The target, a SET domain-containing protein-lysine N-methyltransferase (possibly a single domain of it): MTTLSNKYLKHTWAHPKLTVSQSPISGKGVFAAKNLRKGEILMIWGGKIIPVNKYLSGKYRDETLVQIDENHYLGLTTRDKSDSIDEFLNHSCNPNSWLIDGVTLEARRNINKGEEITLDSVTWDSDENWPYTEDGKCRCGSNNCRKILSPNDYMRADLQKKYAGHFSPYIESKIKNLKKKA

The starting design, a 94-residue minibinder: EDEVEIVVDAAYKLAKEDKELARLLMIRFVEAREFGMDDDDVEALAIVFKPADKAKELLEQLDEALESGDKDDFKAFLKSAKEFAKEHAGEDDD

Predicted structure:
């Protein structure tokens, strides 16, 4: 029963070749300080286990939260004052990284020094209450940009194929349930 | 830090042979650092975790020590890893 908390790190671990600086995409971003190789583990996300039914706006650092199952988030509270590098990961519709389980990020291809590390939010974030602007505009700048990001993007068959095996287990279960009811 | 990068590189090379084992190595390594490792401990682990067969054996021993929460078991694991590292220093010069 208590083994859930033992499955997760208390703090995000990040590859020592990653750094944070200003991003042309949005705010701060995570960057490669040196070359990284395809398949290299970049981050392992950590934090506290937070029951979904106990979530309160303003008590948690929303940019650190990832839903790990139907009833739990993993992330940080507003009392956790230190930076966590994963909160600066920016979205791209053509990402150079992706998940290999619910918390482990790997390089999707070779990544050159100076490149920003990016992840497609569709693979880990389907929260219907996330604070999008009405338009949900994407500024990633990629050629295949979706232009508008939606918490329902995981329902798109083209994205399911593109990221097969690289959705979080929670979103994978939602895709499975969607197919049962379709 | 240089010692962490050595462990990361060992895990990367291991992932070519056994990706799941490399992932578990990294998770357990991060957990072991929180449990109480100094720089010498990290350096010893970097040497020991390079060969795939030794990484699996030591990961199992490390799993047992971390699950028990017994500091004496963890110290015994570290002692075994350091002895192995001394015996095999320089064998993996990649």
């Amino acid at each position: 029963m208590t083994t859930l908390s033992n499955k997760y790190l208390k703090h995000t671990w990040a590859h020592p070749k990653l750094t944070v600086s200003q991003s042309p995409i949005s705010g701060k971003g995570v960057f490669a300080a040196k070359n990284l190789r395809k398949g290299e583990i970049l981050m392992i996300w950590g934090g506290k286990i937070i029951p979904v039914n106990k979530y309160l706006s303003g008590k948690y650092r929303d940019e650190t939260l990832v839903q790990i199952d139907e009833n739990h988030y993993l992330g940080l509270t507003t009392r956790d004052k230190s930076d966590s590098i994963d909160e600066f990961l920016n979205h791209s519709c053509n990402p150079n990284s992706w998940l290999i389980d619910g918390v482990t990020l790997e390089a999707r291809r070779n990544i050159n020094k100076g490149e920003e590390i990016t992840l497609d939010s569709v693979t880990w974030d389907s929260d219907e209450n996330w604070p999008y602007t009405e338009d949900g505009k994407c500024r990633c700048g990629s050629n295949n940009c979706r232009k508008i990001l939606s918490p329902n993007d995981y329902m798109r068959a083209d994205l399911q194929k593109k990221y097969a095996g690289h959705f979080s287990p929670y979103i994978e279960s939602k895709i499975k349930n969607l197919k049962k009811k379709a | 830090e240089d010692e962490v990068e050595i462990v990361v590189d060992a895990a990367y090379k291991l992932a070519k042979e056994d990706k799941e084992l490399a992932r578990l190595l990294m998770i357990r390594f991060v957990e072991a650092r929180e449990f109480g490792m100094d720089d010498d401990d990290v350096e010893a682990l970097a040497i020991v975790f390079k060969p795939a067969d030794k990484a699996k054996e030591l990961l199992e021993q490390l799993d047992e020590a971390l699950e028990s929460g017994d500091k004496d078991d963890f110290k015994a694991f570290l002692k075994s890893a350091k002895e192995f590292a001394k015996e095999h220093a320089g064998e993996d010069d990649d």

The site combined the target's N-terminal stretch up to Lys17, a loop from Arg37 to Ile41, and strand residues Ile44, Ile100, Asp101, Thr104 and Glu106. All structures and effects on binding came from prediction, and none was measured.

At the start, the binder's first helix laid Val4 against target Pro16, Val8 against Trp13 and His15, and Tyr12 along Arg37, Gly39 and Glu40. Its second helix set Arg23 against target Ile100 and Thr104, Met26 against Trp13 and Ile41, Ile27 against Ile44, Val30 against Leu9 and Trp13, and Glu31 against Leu9. Binder Asp9 and Lys19 formed salt bridges with target Arg37 and Glu106, respectively. Each design was made from, and compared with, the best binder so far, called the parent sequence.

The first design changed Asp9 to Trp and Arg23 to Trp. In silico, affinity declined steeply. The variant could not be placed reliably on the target. Tryptophan could not keep Asp9's salt bridge to target Arg37, and it may have been too bulky beside Ile100 and Thr104, but the two effects were not separated.

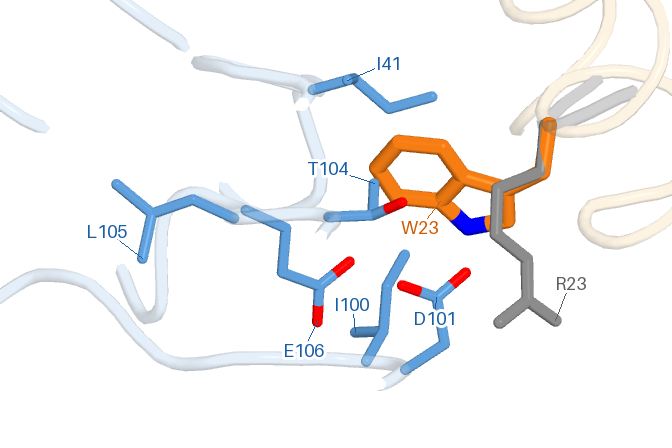
Arg23 to Trp, laid onto the parent's pose near target Ile100 and Thr104, with the old side chain gray, the new one orange and target residues blue. Each close-up shows one of several predicted models, with close polar atoms joined by dashes; the discussion ignores those that don't recur across predictions.

With Glu31 to Val and Glu34 to Lys, the binder was predicted to bind worse. Glu31 had rested on target Leu9, and Glu34 had grazed Lys10 and His11. No dependable pose emerged, though a positive charge beside target Lys10 was a plausible liability.

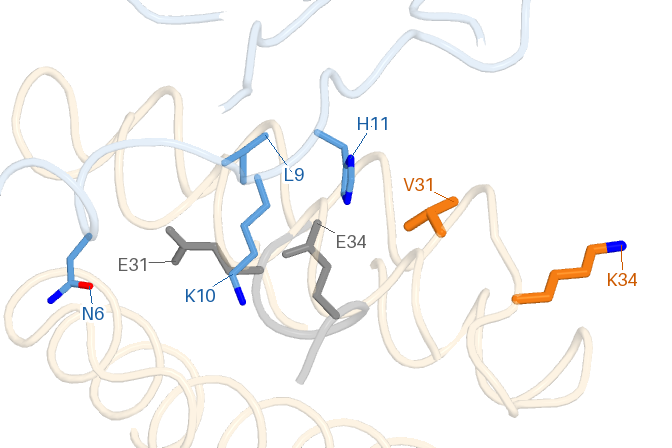
Glu31 to Val and Glu34 to Lys, laid onto the parent's pose near target Leu9, Lys10 and His11.

Glu5 to Lys with Glu34 to Pro sent predicted binding down, and the pose was again uncertain. Both glutamates had touched the target only lightly, Glu5 at Pro16 and Lys17. The new lysine may have been repelled by target Lys17, or proline may have distorted the second helix.

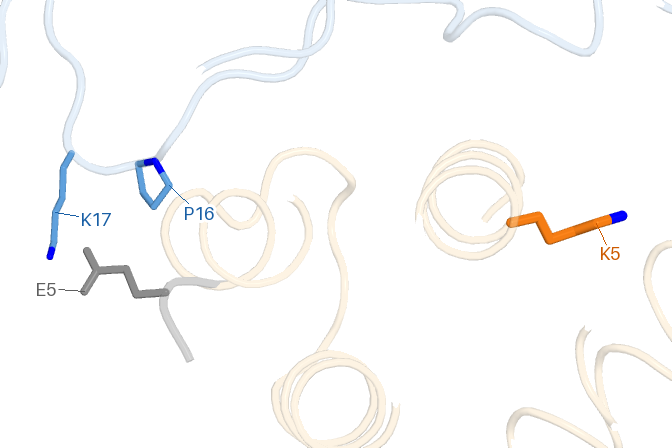
Glu5 to Lys, laid onto the parent's pose near target Pro16 and Lys17.

The next design changed Glu31 to Gln and Arg33 to Leu, and the computed outcome was an improvement. Gln31 stayed against target Leu9 and added hydrogen bonds to the backbone of Asn6 and Lys7, as an amide can by donating to carbonyls that a carboxylate would repel. Binder Glu34 gained hydrogen bonds to the backbone of target Lys10 and His11, while Val4 left Pro16. Position 33 made no lasting contact either way, so Gln31 was the likelier cause, though it was not tested alone. Both substitutions were carried forward.

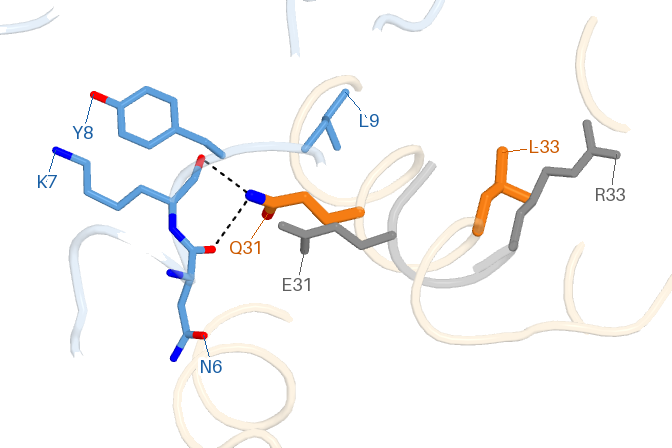
Glu31 to Gln and Arg33 to Leu, with target Asn6, Lys7, Tyr8 and Leu9.

The expected effect of Ile27 to Leu was an improvement. The side chain traded contact with target Ile44 for contact with Leu9. Leucine branches farther from the backbone, which apparently let it join binder Val30 and Gln31 around that hydrophobic residue. This design became the parent sequence.

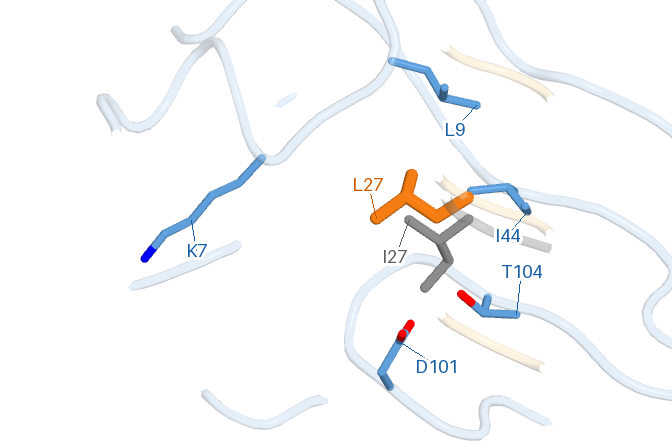
Ile27 to Leu, with target Leu9 and Ile44.

In silico, the Glu34 to Asp variant lost affinity. Glu34 had lain against target Leu9 and Lys10 and hydrogen-bonded to the backbone of Lys10 and His11, whereas Asp34 held no consistent contact. The charge was unchanged, so the side chain, one methylene shorter, presumably fell short of the backbone.

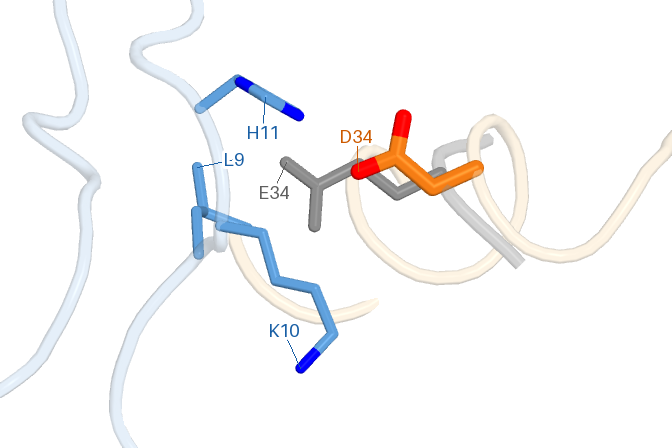
Glu34 to Asp, with target Leu9, Lys10 and His11.

The variant with Tyr12 to His and Leu27 to Ile was predicted to bind far worse. Tyrosine had covered target Arg37, Gly39 and Glu40, but the smaller histidine reached only Arg37. Ile27 swung back from target Leu9 to Ile44, undoing the earlier gain. Both losses probably contributed.

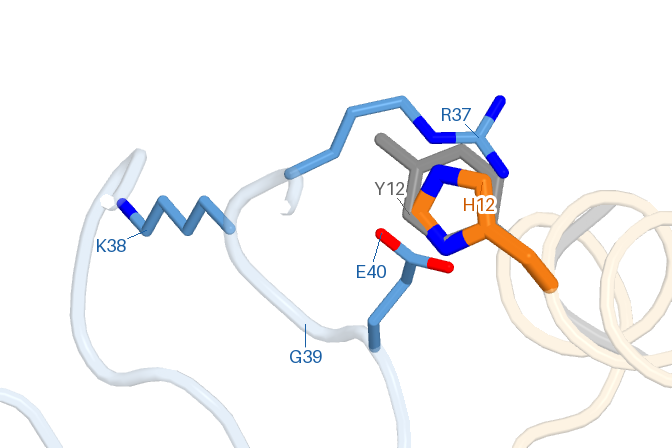
Tyr12 to His, with target Arg37, Gly39 and Glu40.

Val8 to Glu with Glu67 to Pro brought modelled binding sharply down. Glu8 touched and hydrogen-bonded to target His15 but gave up valine's contact with Trp13. Pro67 exchanged a hydrogen bond to target Thr2 for a backbone one to Asn6. Binder Tyr12 also bonded to the target's Lys38 backbone, and Arg23 met Thr104. These gains may not have repaid a charge beside Trp13 or a proline in the fourth helix.

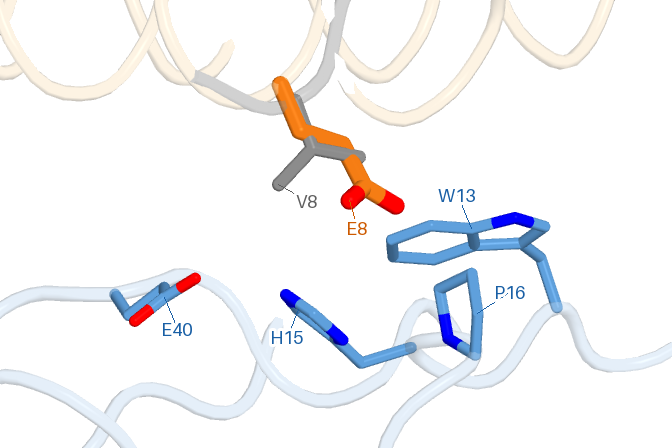
Val8 to Glu, with target Trp13 and His15.

Glu34 to Lys was then made alone, and the predicted result was a large decline. All of the glutamate's contacts with target Leu9, Lys10 and His11 disappeared, although binder Arg23 picked up Thr104. Lysine cannot accept hydrogen bonds from backbone amides, and it may also have been repelled by Lys10. Together with the aspartate result, this suggested that position 34 needed both reach and an acceptor.

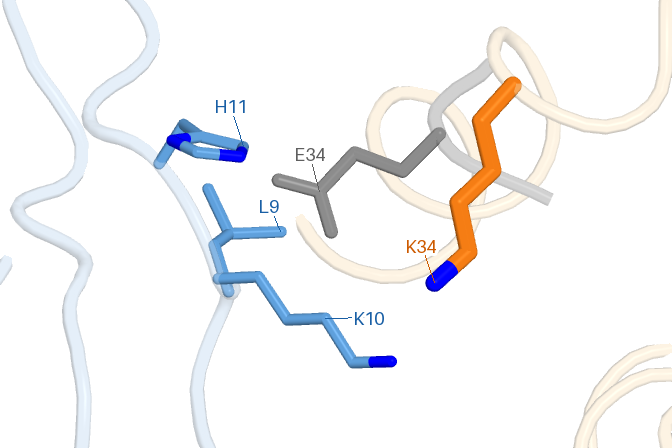
Glu34 to Lys, with target Leu9, Lys10 and His11.

The computed effect of Arg23 to Lys with Val30 to Asp was a severe reduction, and no reliable pose was found. In the parent sequence, Arg23 lay against target Ile100 and Asp101, forming a salt bridge with the latter, and Val30 sat against Leu9 and Trp13. Lysine kept the charge, so a carboxylate in Val30's hydrophobic seat seemed the more damaging change.

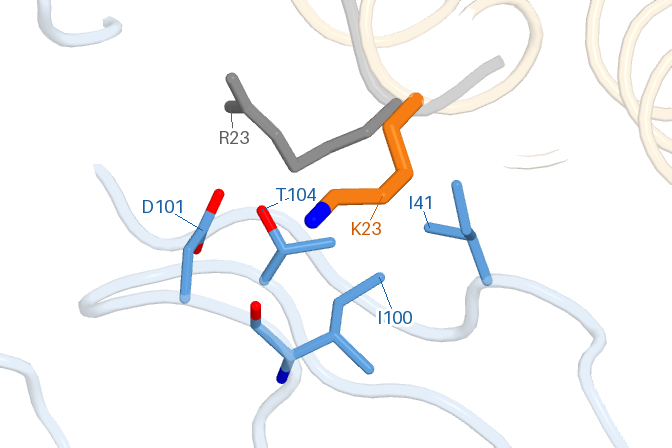
Arg23 to Lys, laid onto the parent's pose near target Ile100 and Asp101.

With Val30 to Leu and Gln31 to Glu, in silico affinity dropped steeply, and the binder's placement was uncertain. Glutamate lacked the donor with which Gln31 had bonded to the target's Asn6 backbone. Leucine remained hydrophobic but may have fitted poorly against target Leu9 and Trp13.

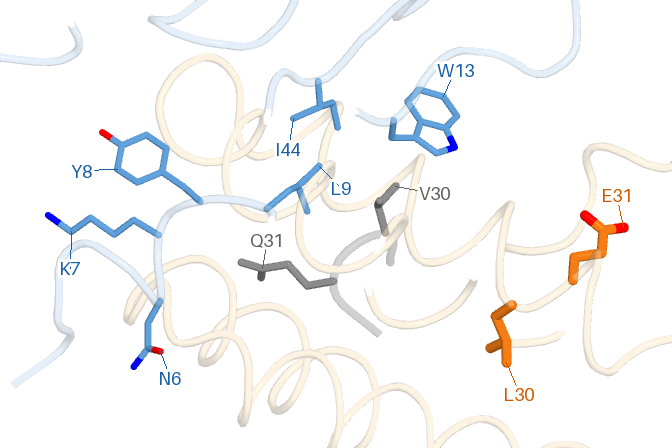
Val30 to Leu and Gln31 to Glu, laid onto the parent's pose near target Asn6, Leu9 and Trp13.

The design with Gln31 to His and Glu34 to Asp was expected to bind much worse. His31 still touched target Leu9 but lost the bond to the Asn6 backbone, Asp34 again held nothing, and the pose shifted. The decline exceeded that of Asp34 alone, suggesting that a rigid ring was a poor stand-in for glutamine's flexible amide.

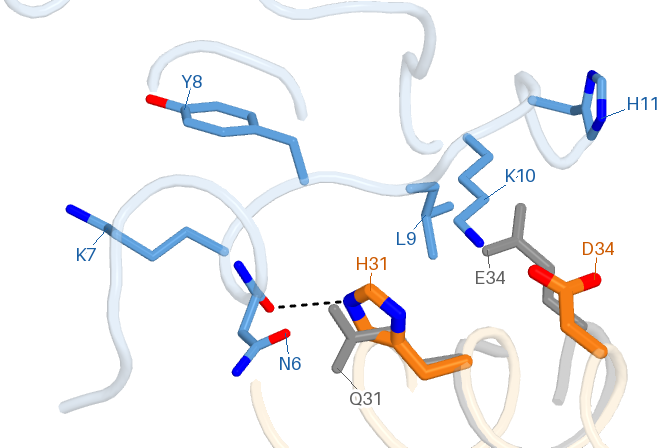
Gln31 to His and Glu34 to Asp, with target Asn6, Leu9, Lys10 and His11.

Arg23 to Thr with Val30 to Ile left predicted binding about flat. Thr23 touched target Thr104 in place of Ile100 and Asp101, forgoing the salt bridge, while Ile30 kept Leu9 and Trp13. Binder Lys19 moved against target Ile100, and Glu67 made a backbone hydrogen bond to Asn6. The arginine therefore seemed replaceable, at least in this pairing. The parent sequence was retained.

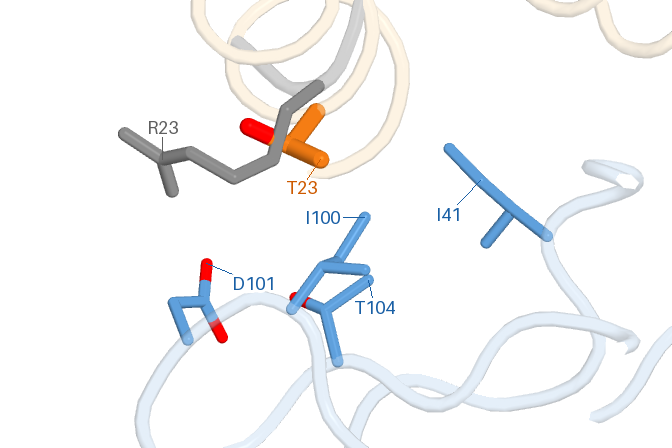
Arg23 to Thr, with target Ile100, Asp101 and Thr104.

Another design changed Val8 to Met and Arg28 to Leu. The modelled outcome was a large decline, with no trustworthy pose. Val8 had nestled against target Trp13 and His15, while Arg28 had only brushed Asn6. The longer methionine may have crowded the two rings, though the loss of Arg28 could also have mattered.

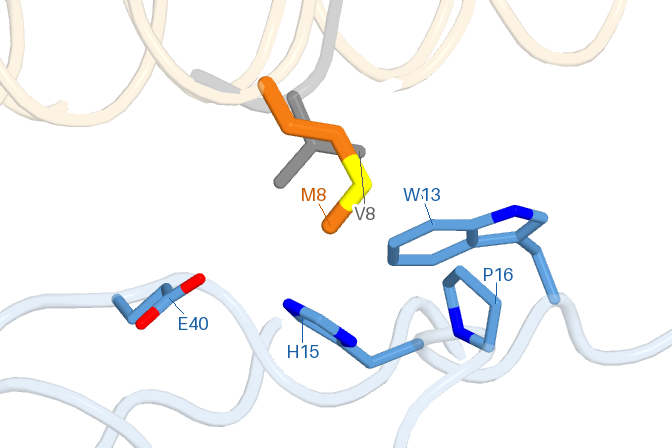
Val8 to Met, with target Trp13 and His15.

The predicted effect of Ile6 to Lys with Ala52 to Ile was an improvement. Neither position touched the target consistently, before or after, but binder Tyr12 gained a hydrogen bond to the target's Lys38 backbone. The contacts did not explain how, and an indirect effect on the binder's fold was only a guess. Both substitutions entered the parent sequence.

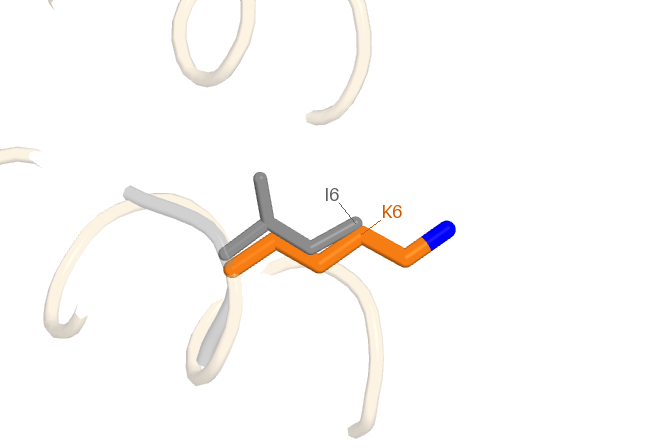
Ile6 to Lys, with no target residue close enough to be drawn.

In silico, affinity declined with Leu27 to Ile and Glu91 to Asp. Ile27 left target Leu9 and only skimmed Ile44, Asp101 and Thr104, and binder Arg23 lost its packing against Asp101. Position 91 made no regular contact in either form, so the result most likely reflected the same preference for leucine at 27.

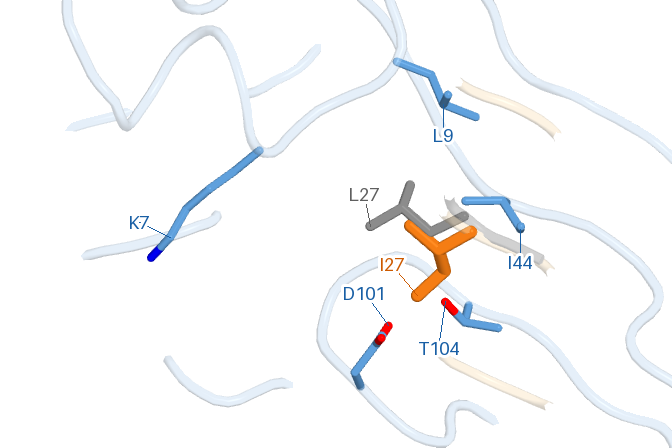
Leu27 to Ile, with target Leu9, Ile44, Asp101 and Thr104.

The variant with Glu1 to Val and Arg28 to Ala was predicted to bind far worse. Only faint contacts, with target Pro16 and Asn6 respectively, were removed, yet the pose moved. Binder Met26 and Phe29 gained target Ile44 and Trp13, but Glu5 lost Pro16, Arg23 lost Ile100, and Gln31 lost its bond to Asn6. Arg28 may have helped orient the binder, though it was never changed alone.

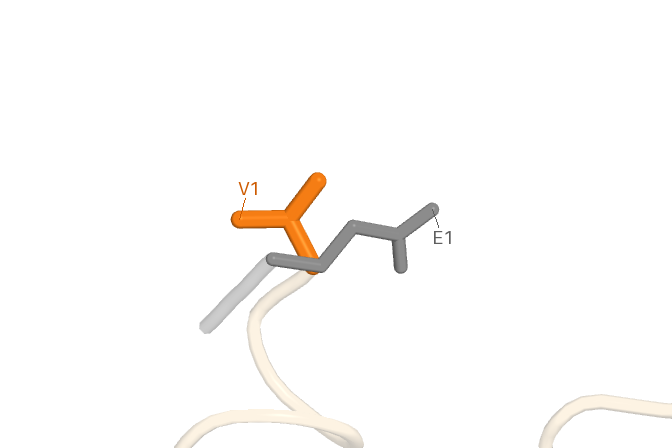
Glu1 to Val, with no target residue close enough to be drawn.

Val42 to Ile left computed binding about level. This third-helix position had no sustained contact with the target in either form, and the extra carbon apparently mattered little. The substitution was not kept.

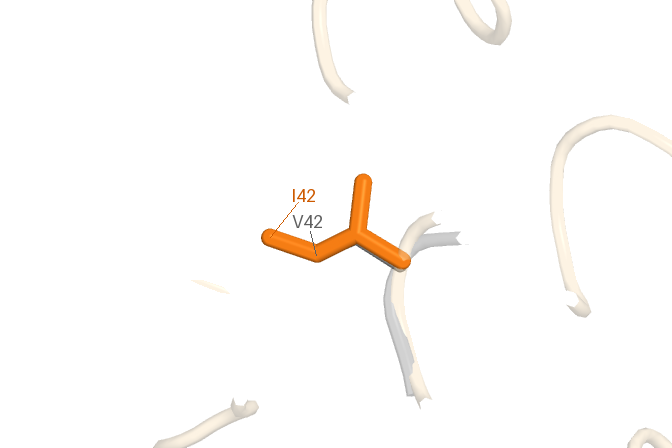
Val42 to Ile, with no target residue close enough to be drawn.

The best design carried Ile6 to Lys, Ile27 to Leu, Glu31 to Gln, Arg33 to Leu and Ala52 to Ile. It was predicted to bind far better than the starting design, with a confidently modelled interface.

Its sequence: EDEVEKVVDAAYKLAKEDKELARLLMLRFVQALEFGMDDDDVEALAIVFKPIDKAKELLEQLDEALESGDKDDFKAFLKSAKEFAKEHAGEDDD

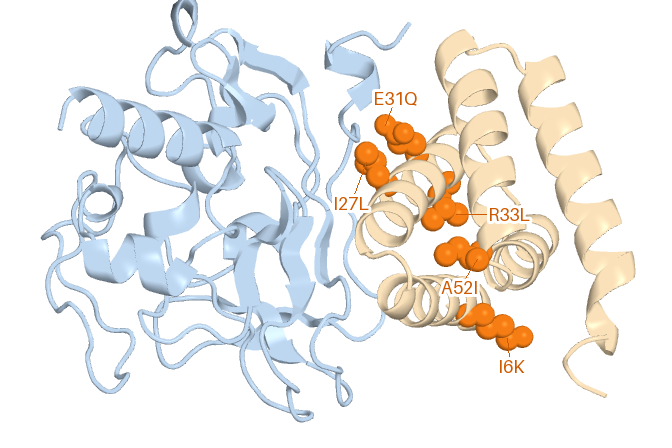
The whole final complex, with the target pale blue, the binder pale orange and the side chains that differ from the start as orange spheres.

Overall, the predictions favored a binder that covered target Leu9 and Trp13 and hydrogen-bonded to the nearby backbone. The clearest preferences, from single substitutions, were leucine at 27 against Leu9 and glutamate at 34 reaching the Lys10 and His11 backbone. Paired substitutions pointed to glutamine at 31 as a donor to the Asn6 backbone, valine or isoleucine at 30, compact valine at 8 against Trp13 and His15, and tyrosine at 12 along the Arg37 to Glu40 loop. Binder Met26 against Trp13 and Ile41, the Asp9 and Lys19 salt bridges, Val4 and Glu5 against Pro16, and Glu67 at Thr2 also held the final interface, while position 23 appeared to allow threonine as well as arginine.

The predictions disfavored a shorter or positive side chain at 34 and isoleucine at 27. With less certainty, they also argued against charges at 8 or 30, prolines within the helices, tryptophans at 9 and 23, and removing Arg28.